# Designing a minibinder for an FrmR family regulator

The target is a DNA-binding transcriptional regulator of the FrmR family from Actinomycetota, possibly a single domain of it.

Target sequence: MSTETPEAGHGYIQSKDAYLMRLRRIEGQARGLQRMVEEEKYCIDILTQVSAMTKALQAVALGLLEDHISHCVVDAAATGDRDQAEAKIAEASNAIARLVRS

Starting minibinder: NDDEDYEDFDDEDIEELFEELEELEKMLNELKEEISPELFSKLMKLIEKLYEELYEIRETRDPEKFYMLKRAVRKFRQLIVILMDFYKNN

Predicted structure:
């Protein structure tokens, strides 16, 4: 059971564990693909597994990107330095553009 | 269709997002003299990209892309609000 983080900084640790678990599952999917090829499974069944793995990777990538945007937003709001706020907003803008491009 | 169960969005949802982008563009233009020209240009290019995506979604009706676009527009609003707060409250 994860405890409520006492401060915003601990949210990253929970996200890290979640990402590692997702990546571990994807690693297992890759091993499953290896076995399917070795066993000469029907190609459509292999393509189905490839599609599932692709979607799993895309979900991880989107989560990482959204986490990055959220951190940029928090940093921009917390700074008292005009130039630093604008730099973080520019960084977030680039990340938002990536979010819709894919 | 059950995969399509019913559209999560309709023409009214699309119009609301167009209206939101128009509002955000107006707010960004109010910031033109306050923020650096480089940042203004970058944010205007992002608005143009968001409009392009919305026009495309209006034809394709891809619900996953519409969901992502709404999230992107919401995050963009956060950026504009931070800038407005910074230059109005500092």
């Amino acid at each position: 059971m994860s405890t409520e983080t006492p401060e915003a900084g601990h949210g990253y640790i929970q996200s890290k564990d979640a990402y590692l678990m997702r990546l571990r599952r994807i690693e297992g999917q890759a091993r499953g693909l290896q076995r399917m090829v070795e066993e000469e499974k029907y190609c459509i069944d292999i393509l189905t597994q490839v599609s599932a793995m692709t979607k799993a990777l895309q979900a991880v990538a989107l989560g990482l990107l959204e986490d990055h945007i959220s951190h940029c937003v928090v940093d921009a709001a917390a700074t008292g330095d005009r130039d630093q706020a604008e730099a973080k907003i520019a960084e977030a803008s680039n990340a938002i553009a990536r979010l819709v491009r894919s | 269709n059950d995969d399509e169960d019913y559209e999560d969005f309709d023409d009214e949802d699309i119009e609301e997002l167009f209206e939101e982008l128009e509002e955000l563009e107006k707010m960004l233009n109010e910031l033109k003299e306050e923020i650096s020209p480089e940042l203004f240009s970058k944010l205007m290019k992002l608005i143009e990209k968001l409009y392009e995506e919305l026009y495309e979604i209006r034809e394709t009706r891809d619900p996953e892309k519409f969901y992502m676009l709404k999230r992107a527009v919401r995050k963009f609003r956060q950026l504009i609000v931070i800038l407005m707060d910074f230059y109005k409250n500092n």

All structures and binding changes here are computed predictions, not measurements.

## Mutant 1

Problem: The binder's loop residue Asp2 has no steady target contact, while Lys75 in helix 3 lies against target Glu66, Ile69 and Ile96. What does p.Asp2Asn/p.Lys75Met do to the starting design?

Solution: Predicted affinity is higher, and this mutant becomes the reference, the design to beat. Met75 keeps those partners and adds target Leu65, while Asn2 stays free. An uncharged chain probably suits this largely hydrophobic patch, though neither edit is tested alone.

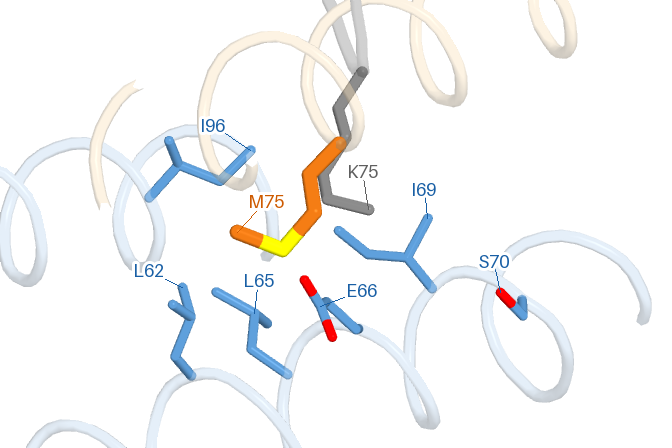
Binder edit p.Lys75Met near target Leu65, Glu66, Ile69 and Ile96, with the old side chain gray, the new one orange and target residues blue. Dashes in these pictures mark polar contacts in a single prediction; the text counts only contacts that most of the models share.

## Mutant 2

Problem: In binder helix 3, Leu69 grazes target Val100 and Phe76 grazes target Ile96. How does p.Leu69Phe/p.Phe76Gln fare?

Solution: The pair is predicted to be neutral, so the reference stands. Phe69 has no steady contact and Gln76 still only brushes Ile96, suggesting that both positions are peripheral.

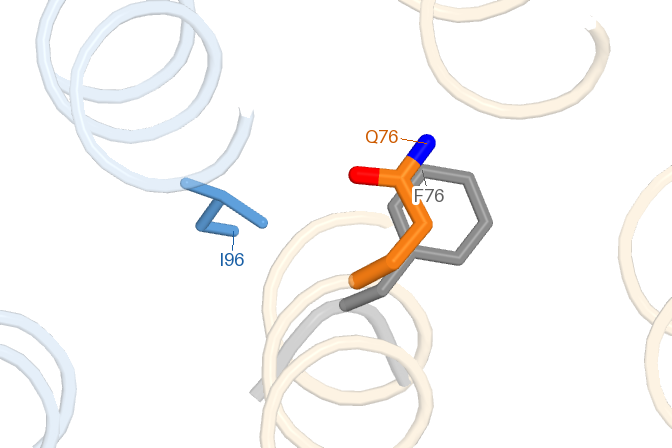
Binder edit p.Phe76Gln beside target Ile96.

## Mutant 3

Problem: Also in helix 3, binder Glu64 forms a salt bridge with target Lys55, and Ala72 just reaches target Ile96 and Val100. What follows from p.Glu64Tyr/p.Ala72Leu?

Solution: These edits are predicted to be beneficial and are carried forward. Tyr64 rests on Lys55 and hydrogen-bonds to its backbone and to target Gln58. Leu72 meets target Leu62, Ile96, Leu99 and Val100, plausibly filling hydrophobic space that alanine leaves empty. Either edit could be responsible.

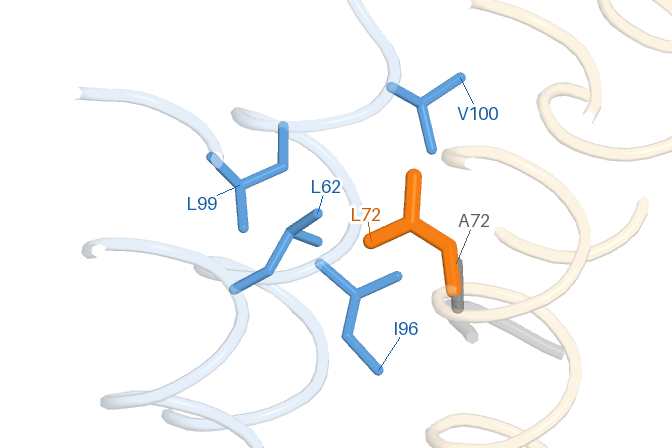
Binder edit p.Ala72Leu among target Leu62, Ile96, Leu99 and Val100.

## Mutant 4

Problem: Binder Lys49 in helix 2 sits near the like-charged target Arg101. Leu79 in helix 3 nestles among target Ile69, Ile89, Ala92, Ser93 and Ile96. What is the effect of p.Lys49Ile/p.Leu79Phe?

Solution: Predicted affinity is lower, and the edits are dropped. Ile49 touches target Val100 and Phe79 keeps all of leucine's partners, so the contacts offer little explanation. Binder Leu39 does lose target Ile89, perhaps because the ring pushes the helices apart.

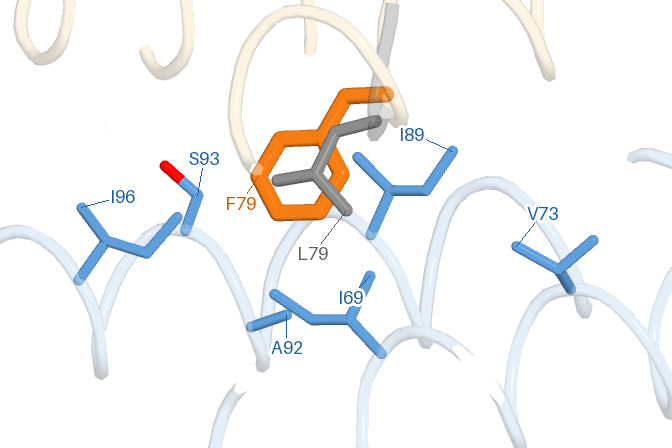
Binder edit p.Leu79Phe among target Ile69, Ile89, Ala92, Ser93 and Ile96.

## Mutant 5

Problem: In binder helix 2, Leu39 covers target Glu86, Ile89 and Ala90, while Lys42 touches Ala90 and Ser93 and hydrogen-bonds to Asn94. How does p.Leu39Asp/p.Lys42Tyr compare?

Solution: It is predicted to be deleterious and is set aside. Tyr42 keeps the Asn94 bond, but Asp39 gives up leucine's packing and puts a negative charge beside Glu86, which loses a hydrogen bond from binder Ser36. Repulsion and lost packing are the likely causes.

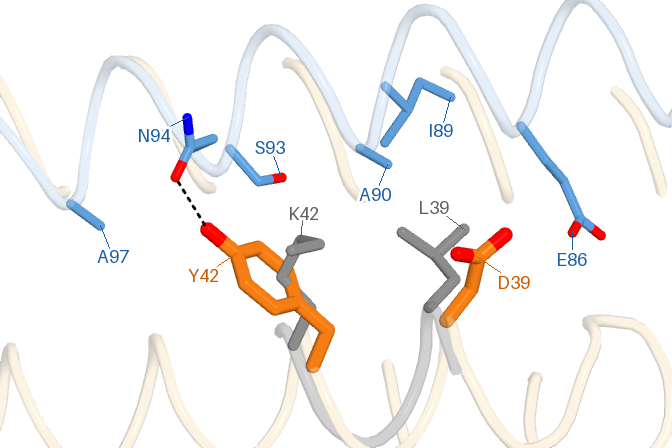
Binder edits p.Leu39Asp/p.Lys42Tyr near target Glu86, Ile89, Ala90 and Asn94.

## Mutant 6

Problem: Binder Leu46 in helix 2 lies on target Ser93, Ile96 and Ala97, and Leu50 skims Val100. Binder Arg71 in helix 3 touches target Leu62 and pairs with Glu66, while Leu79 fills its pocket. What comes of p.Leu46Phe/p.Leu50Trp/p.Arg71Leu/p.Leu79Trp?

Solution: Predicted affinity is far lower, and the reference stays. The binder cannot be placed reliably, so its contacts are unknown. Three larger aromatic side chains may crowd the interface, and leucine cannot form the salt bridge.

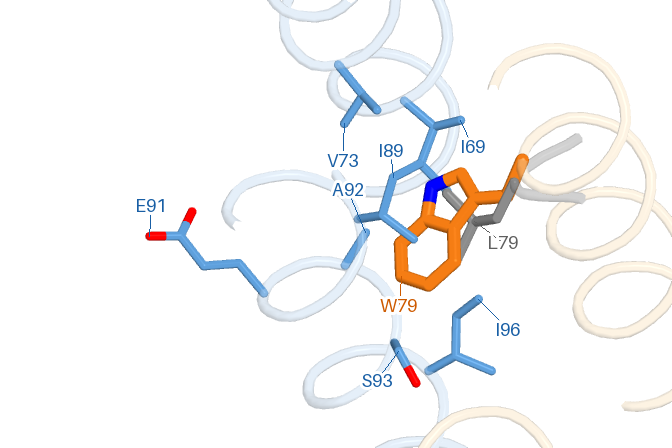
Binder edit p.Leu79Trp, laid onto the reference pose, near target Ile69, Ile89 and Ile96.

## Mutant 7

Problem: Binder Arg71 pairs with target Glu66, and Leu79 spans the pocket between target Ile69, Ile89 and Ile96. What happens with p.Arg71Lys/p.Leu79Ala?

Solution: The mutant is rejected, as its predicted affinity is lower. Lys71 preserves the salt bridge and the contact with target Leu62, but Ala79 reaches only Ile89. An underfilled pocket is the likelier cause.

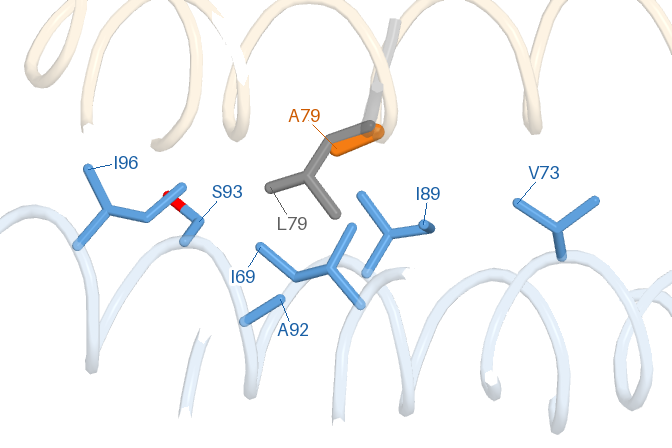
Binder edit p.Leu79Ala among target Ile69, Ile89 and Ile96.

## Mutant 8

Problem: In binder helix 2, Lys49 faces target Arg101 and Glu53 touches Val100. In helix 3, Met68 lies on target Gln58 and Leu62, and Gln78 on Ile69. What does p.Lys49Leu/p.Glu53Lys/p.Met68Lys/p.Gln78Arg bring?

Solution: Predicted affinity is higher, making this the new reference. Leu49 settles against target Ala97, Val100 and Arg101, while Lys68 hydrogen-bonds to the target's Leu99 backbone and terminal Ser102. Lys53 still touches Val100, and Arg78 makes only glancing contacts. Relief of repulsion and the new bonds may both help, but no edit is isolated.

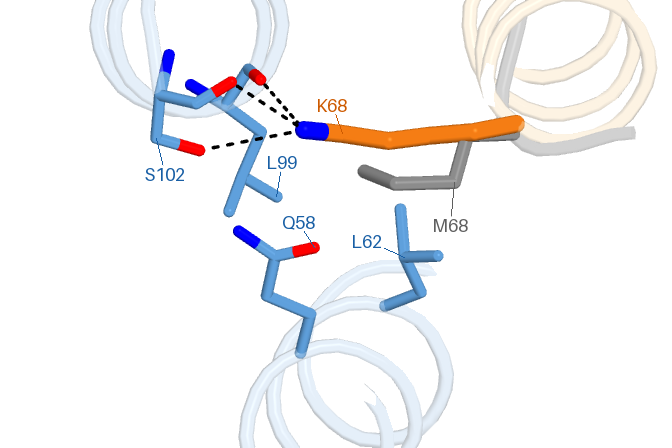
Binder edit p.Met68Lys near target Gln58, Leu62, Leu99 and Ser102.

## Mutant 9

Problem: Binder Leu46, Met75 and Leu79 surround target Ile96, and Ile82 in helix 3 touches target Val73, Val74 and Ile89. How does p.Leu46Asn/p.Met75Trp/p.Leu79Ile/p.Ile82Val perform?

Solution: The combination is predicted to be deleterious and is discarded. Asn46 hydrogen-bonds to target Ser93 but leaves Ile96 and Ala97, and Trp75 leaves target Leu62, Leu65 and Glu66. Ile79 keeps only Ile89 and Ser93, while Val82 shifts toward target Ala76 and Ala77. The new polar bonds apparently cannot offset so much disturbed packing.

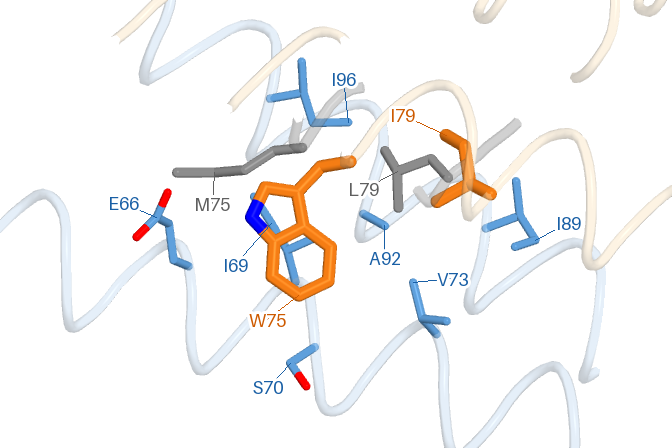
Binder edits p.Met75Trp/p.Leu79Ile near target Ile69, Val73, Ile89 and Ile96.

## Mutant 10

Problem: Binder Glu34 in helix 1 has a backbone hydrogen bond with target Arg82, and Lys53 rests on target Val100. What is the result of p.Glu34Tyr/p.Lys53Arg?

Solution: Predicted affinity is essentially unchanged, as is the reference. Tyr34 loses the bond and only grazes target Glu86, while Arg53 gains one to the Val100 backbone. The two changes may cancel, or both may matter little.

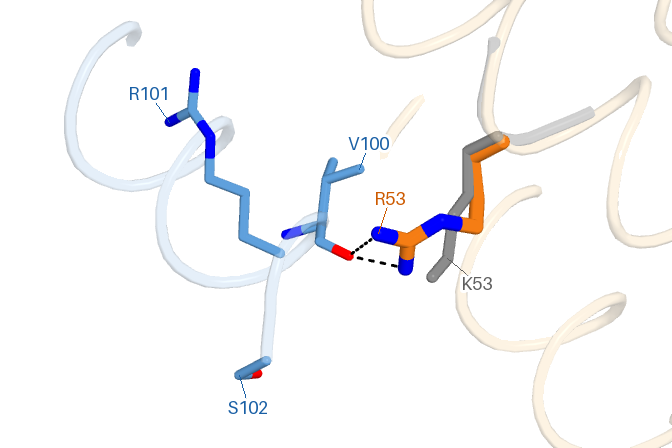
Binder edit p.Lys53Arg near target Val100, Arg101 and Ser102.

## Mutant 11

Problem: Binder Lys68 hydrogen-bonds to target Leu99 and Ser102, and Leu79 occupies its pocket beside target Ile96. Where does p.Lys68Arg/p.Leu79Val leave the design?

Solution: The edits are predicted to be neutral and are not kept. Arg68 still bonds to both partners and adds target Leu62, whereas Val79 holds only target Ile69 and Ile89. Valine may fill just enough of the pocket, or arginine may compensate.

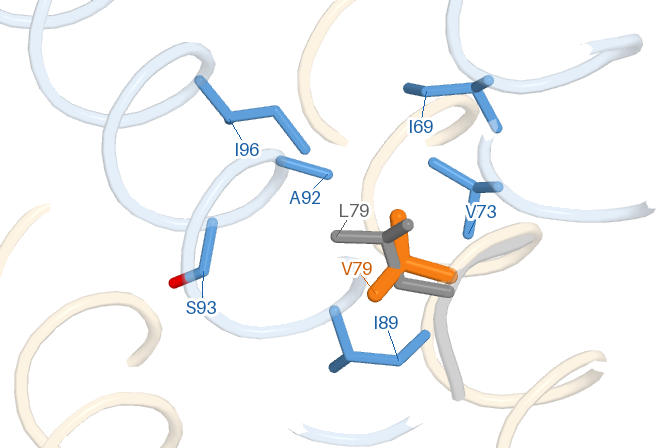
Binder edit p.Leu79Val among target Ile69, Ile89 and Ile96.

## Mutant 12

Problem: Binder Leu49 touches target Ala97, Val100 and Arg101, and Leu83 in helix 3 touches target Ile89. What about p.Leu49Ile/p.Leu83Ile?

Solution: The reference remains, with predicted affinity about equal. Ile49 keeps only Val100, and Ile83 still meets Ile89, so both sites seem tolerant of altered branching. This also points to Phe79 as the likelier liability in mutant 4.

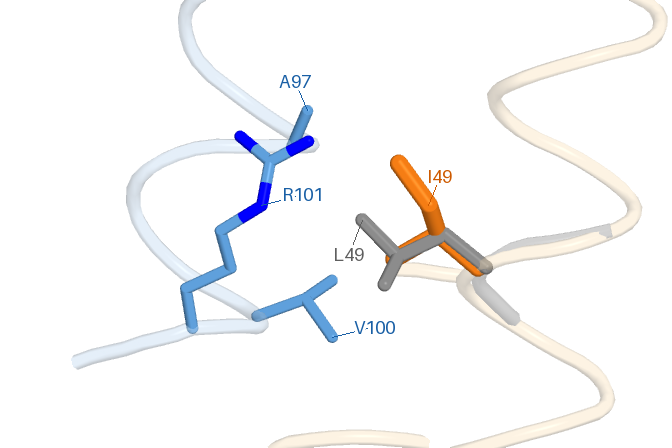
Binder edit p.Leu49Ile near target Ala97, Val100 and Arg101.

## Mutant 13

Problem: Binder Glu22 in helix 1 and loop residue Asp62 have no steady target contact. Binder Lys42 touches target Ala90 and bonds to Asn94, and Leu50 skims Val100. What does p.Glu22Asp/p.Lys42Ile/p.Leu50Met/p.Asp62Ser do?

Solution: The set is predicted to be neutral and is not adopted. Ile42 loses the hydrogen bond, Met50 sits more firmly on Val100, and Asp22 and Ser62 remain free. Small gains and losses may balance.

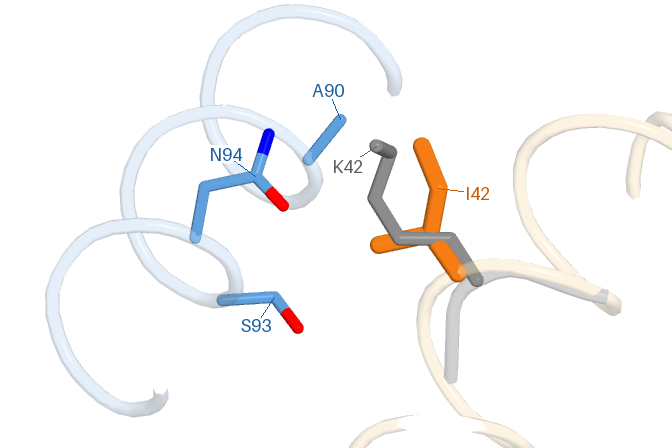
Binder edit p.Lys42Ile near target Ala90, Ser93 and Asn94.

## Mutant 14

Problem: Binder Leu72 lies among target Leu62, Ile96, Leu99 and Val100, and Leu79 sits two turns along helix 3, between target Ile69 and Ile89. How does p.Leu72Pro/p.Leu79Glu fare?

Solution: It is predicted to be strongly deleterious and is dropped. Pro72 retains only Val100, and binder Lys68 loses hydrogen bonds to the target's end. Glu79 bonds to target Ser93 but brings charge into a mostly hydrophobic pocket. That burial and proline's tendency to distort helices probably both contribute.

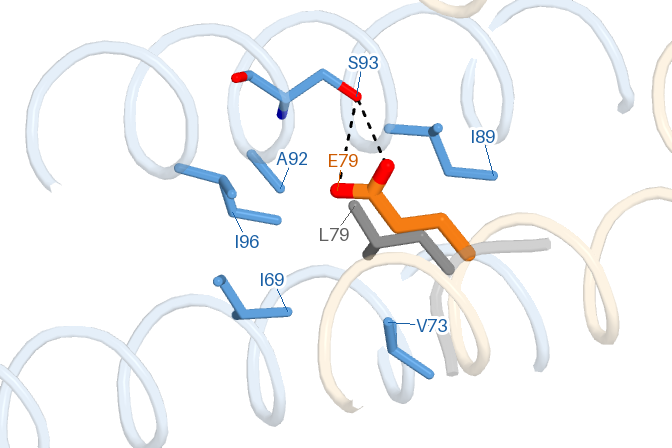
Binder edit p.Leu79Glu among target Ile69, Ile89, Ser93 and Ile96.

## Mutant 15

Problem: Binder loop residue Ser36 hydrogen-bonds to target Glu86 through both side chain and backbone, and Leu49 covers target Ala97, Val100 and Arg101. What follows from p.Ser36Asp/p.Leu49Val?

Solution: Predicted affinity is similar, so the reference holds. Asp36 keeps the backbone bond despite its like charge, and Val49 keeps Val100. Those two contacts may be enough at these sites.

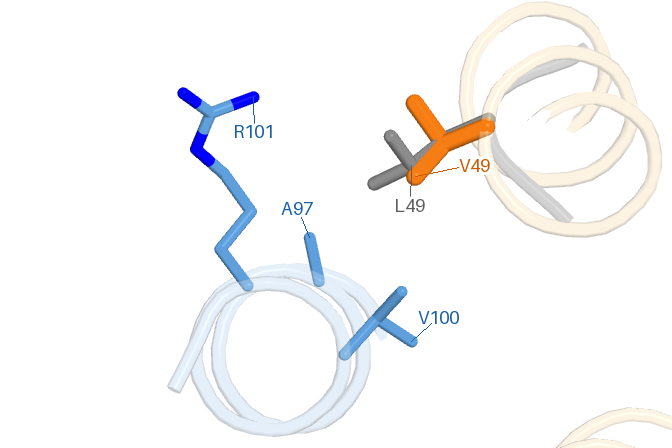
Binder edit p.Leu49Val near target Ala97, Val100 and Arg101.

## Mutant 16

Problem: Binder Ser36 bonds to target Glu86, Leu49 lies on target Val100, and Leu79 and Leu83 both touch target Ile89. What is the effect of p.Ser36Trp/p.Leu49Trp/p.Leu79Lys/p.Leu83Trp?

Solution: Predicted affinity is much lower, and the mutant is discarded. No dependable pose emerges to show contacts. Lysine probably suits the hydrophobic pocket poorly, and three tryptophans may add crowding.

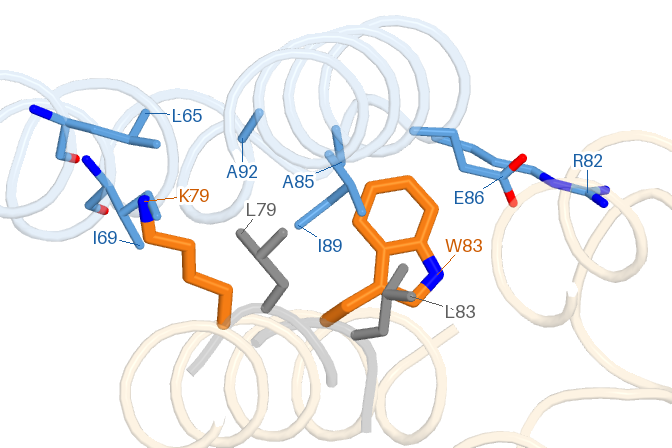
Binder edits p.Leu79Lys/p.Leu83Trp, laid onto the reference pose, near target Ile69, Glu86 and Ile89.

## Mutant 17

Problem: Binder Lys42 touches target Ala90 and bonds to Asn94, while Asp62 has no steady partner. How does p.Lys42Ile/p.Asp62Ser behave without the other edits of mutant 13?

Solution: The pair is predicted to be neutral, leaving the reference in place. Ile42 only brushes target Ala90, Ser93 and Asn94, and Ser62 stays free. The Asn94 bond therefore looks dispensable, even without Met50.

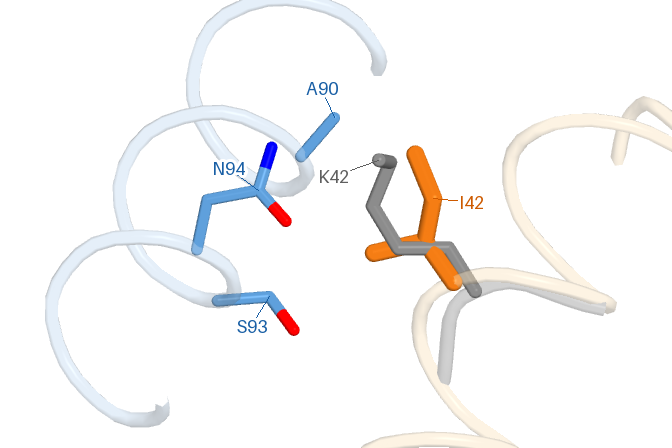
Binder edit p.Lys42Ile beside target Ala90, Ser93 and Asn94.

## Mutant 18

Problem: Binder Ser36 bonds to target Glu86, and Leu43 in helix 2 grazes target Ile89 and Ser93. What comes of p.Ser36Tyr/p.Leu43Phe?

Solution: Predicted affinity holds level, and the edits are not kept. Tyr36 retains the backbone bond, leans on target Arg82 and Glu86 and bonds to Asp83. Phe43 presses on Ile89 and Ser93. Binder Leu46 and Ile82 lose contacts, possibly offsetting these gains.

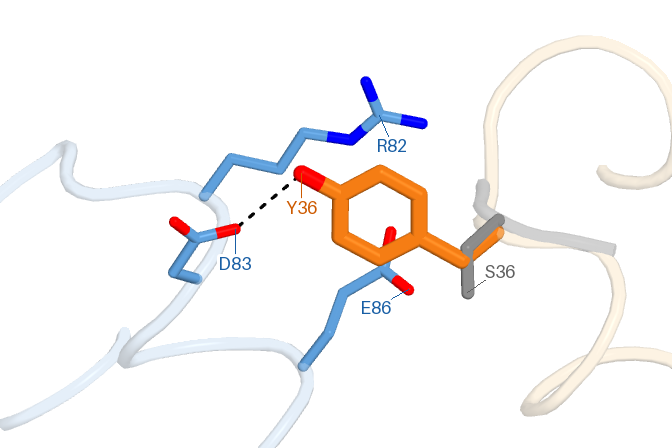
Binder edit p.Ser36Tyr near target Arg82, Asp83 and Glu86.

## Mutant 19

Problem: The binder's terminal Asn1 has no steady target contact, and Phe76 grazes target Ile96. What does p.Asn1Ser/p.Phe76Leu do?

Solution: It is predicted to be neutral, and the reference stays. Ser1 remains free and Leu76 only brushes Ile96, again suggesting that position 76 contributes little.

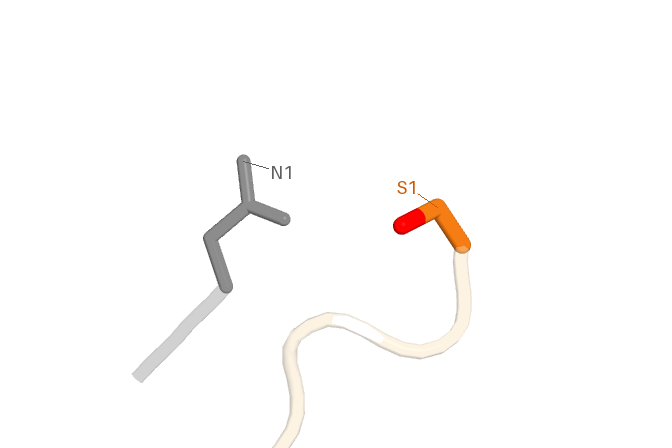
Binder edit p.Asn1Ser, with the old binder laid onto the new pose and no target residue close enough to draw.

## What the predictions favor

The best design is mutant 8, which also carries the edits of mutants 1 and 3. Its modelled interface is confident, and its predicted affinity is far higher than that of the starting design.

Final sequence: NNDEDYEDFDDEDIEELFEELEELEKMLNELKEEISPELFSKLMKLIELLYEKLYEIRETRDPYKFYKLKRLVRMFRRLIVILMDFYKNN

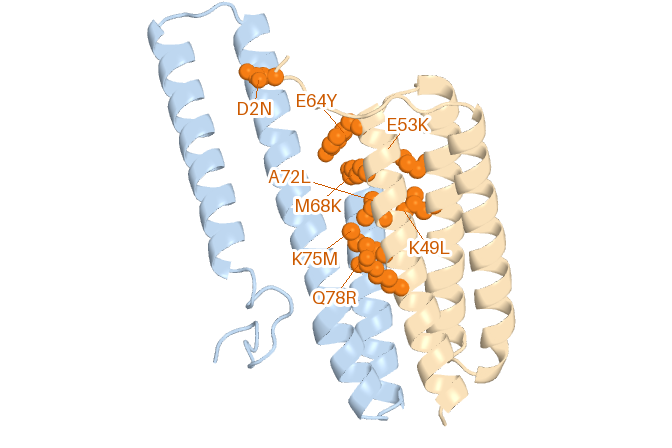
The final complex, with the target pale blue, the binder pale orange and side chains that differ from the start as orange spheres.

The predictions favor medium-sized hydrophobic side chains along the target surface formed by Leu62, Ile69, Ile89, Ile96 and Val100. Binder Leu39, Leu46, Leu72, Met75 and Leu79 form the core, extended by Ile82, Leu83 and Phe86. At binder position 49, beside target Arg101, leucine, isoleucine and valine all serve.

Around this core, the favored design has polar partners: binder Tyr64 for target Gln58, a long basic side chain at 68 for Ser102, Arg71 for Glu66, and Ser36 and Tyr87 for Glu86. Binder positions 36, 42 and 76 tolerate varied chemistry.

Position 79 appears the most demanding, although it is never edited alone. Only valine replaces leucine there without a predicted loss. The predictions disfavor mutants with charge, aromatic bulk or alanine in that pocket, aspartate at 39, proline within helix 3, or several new large rings at once.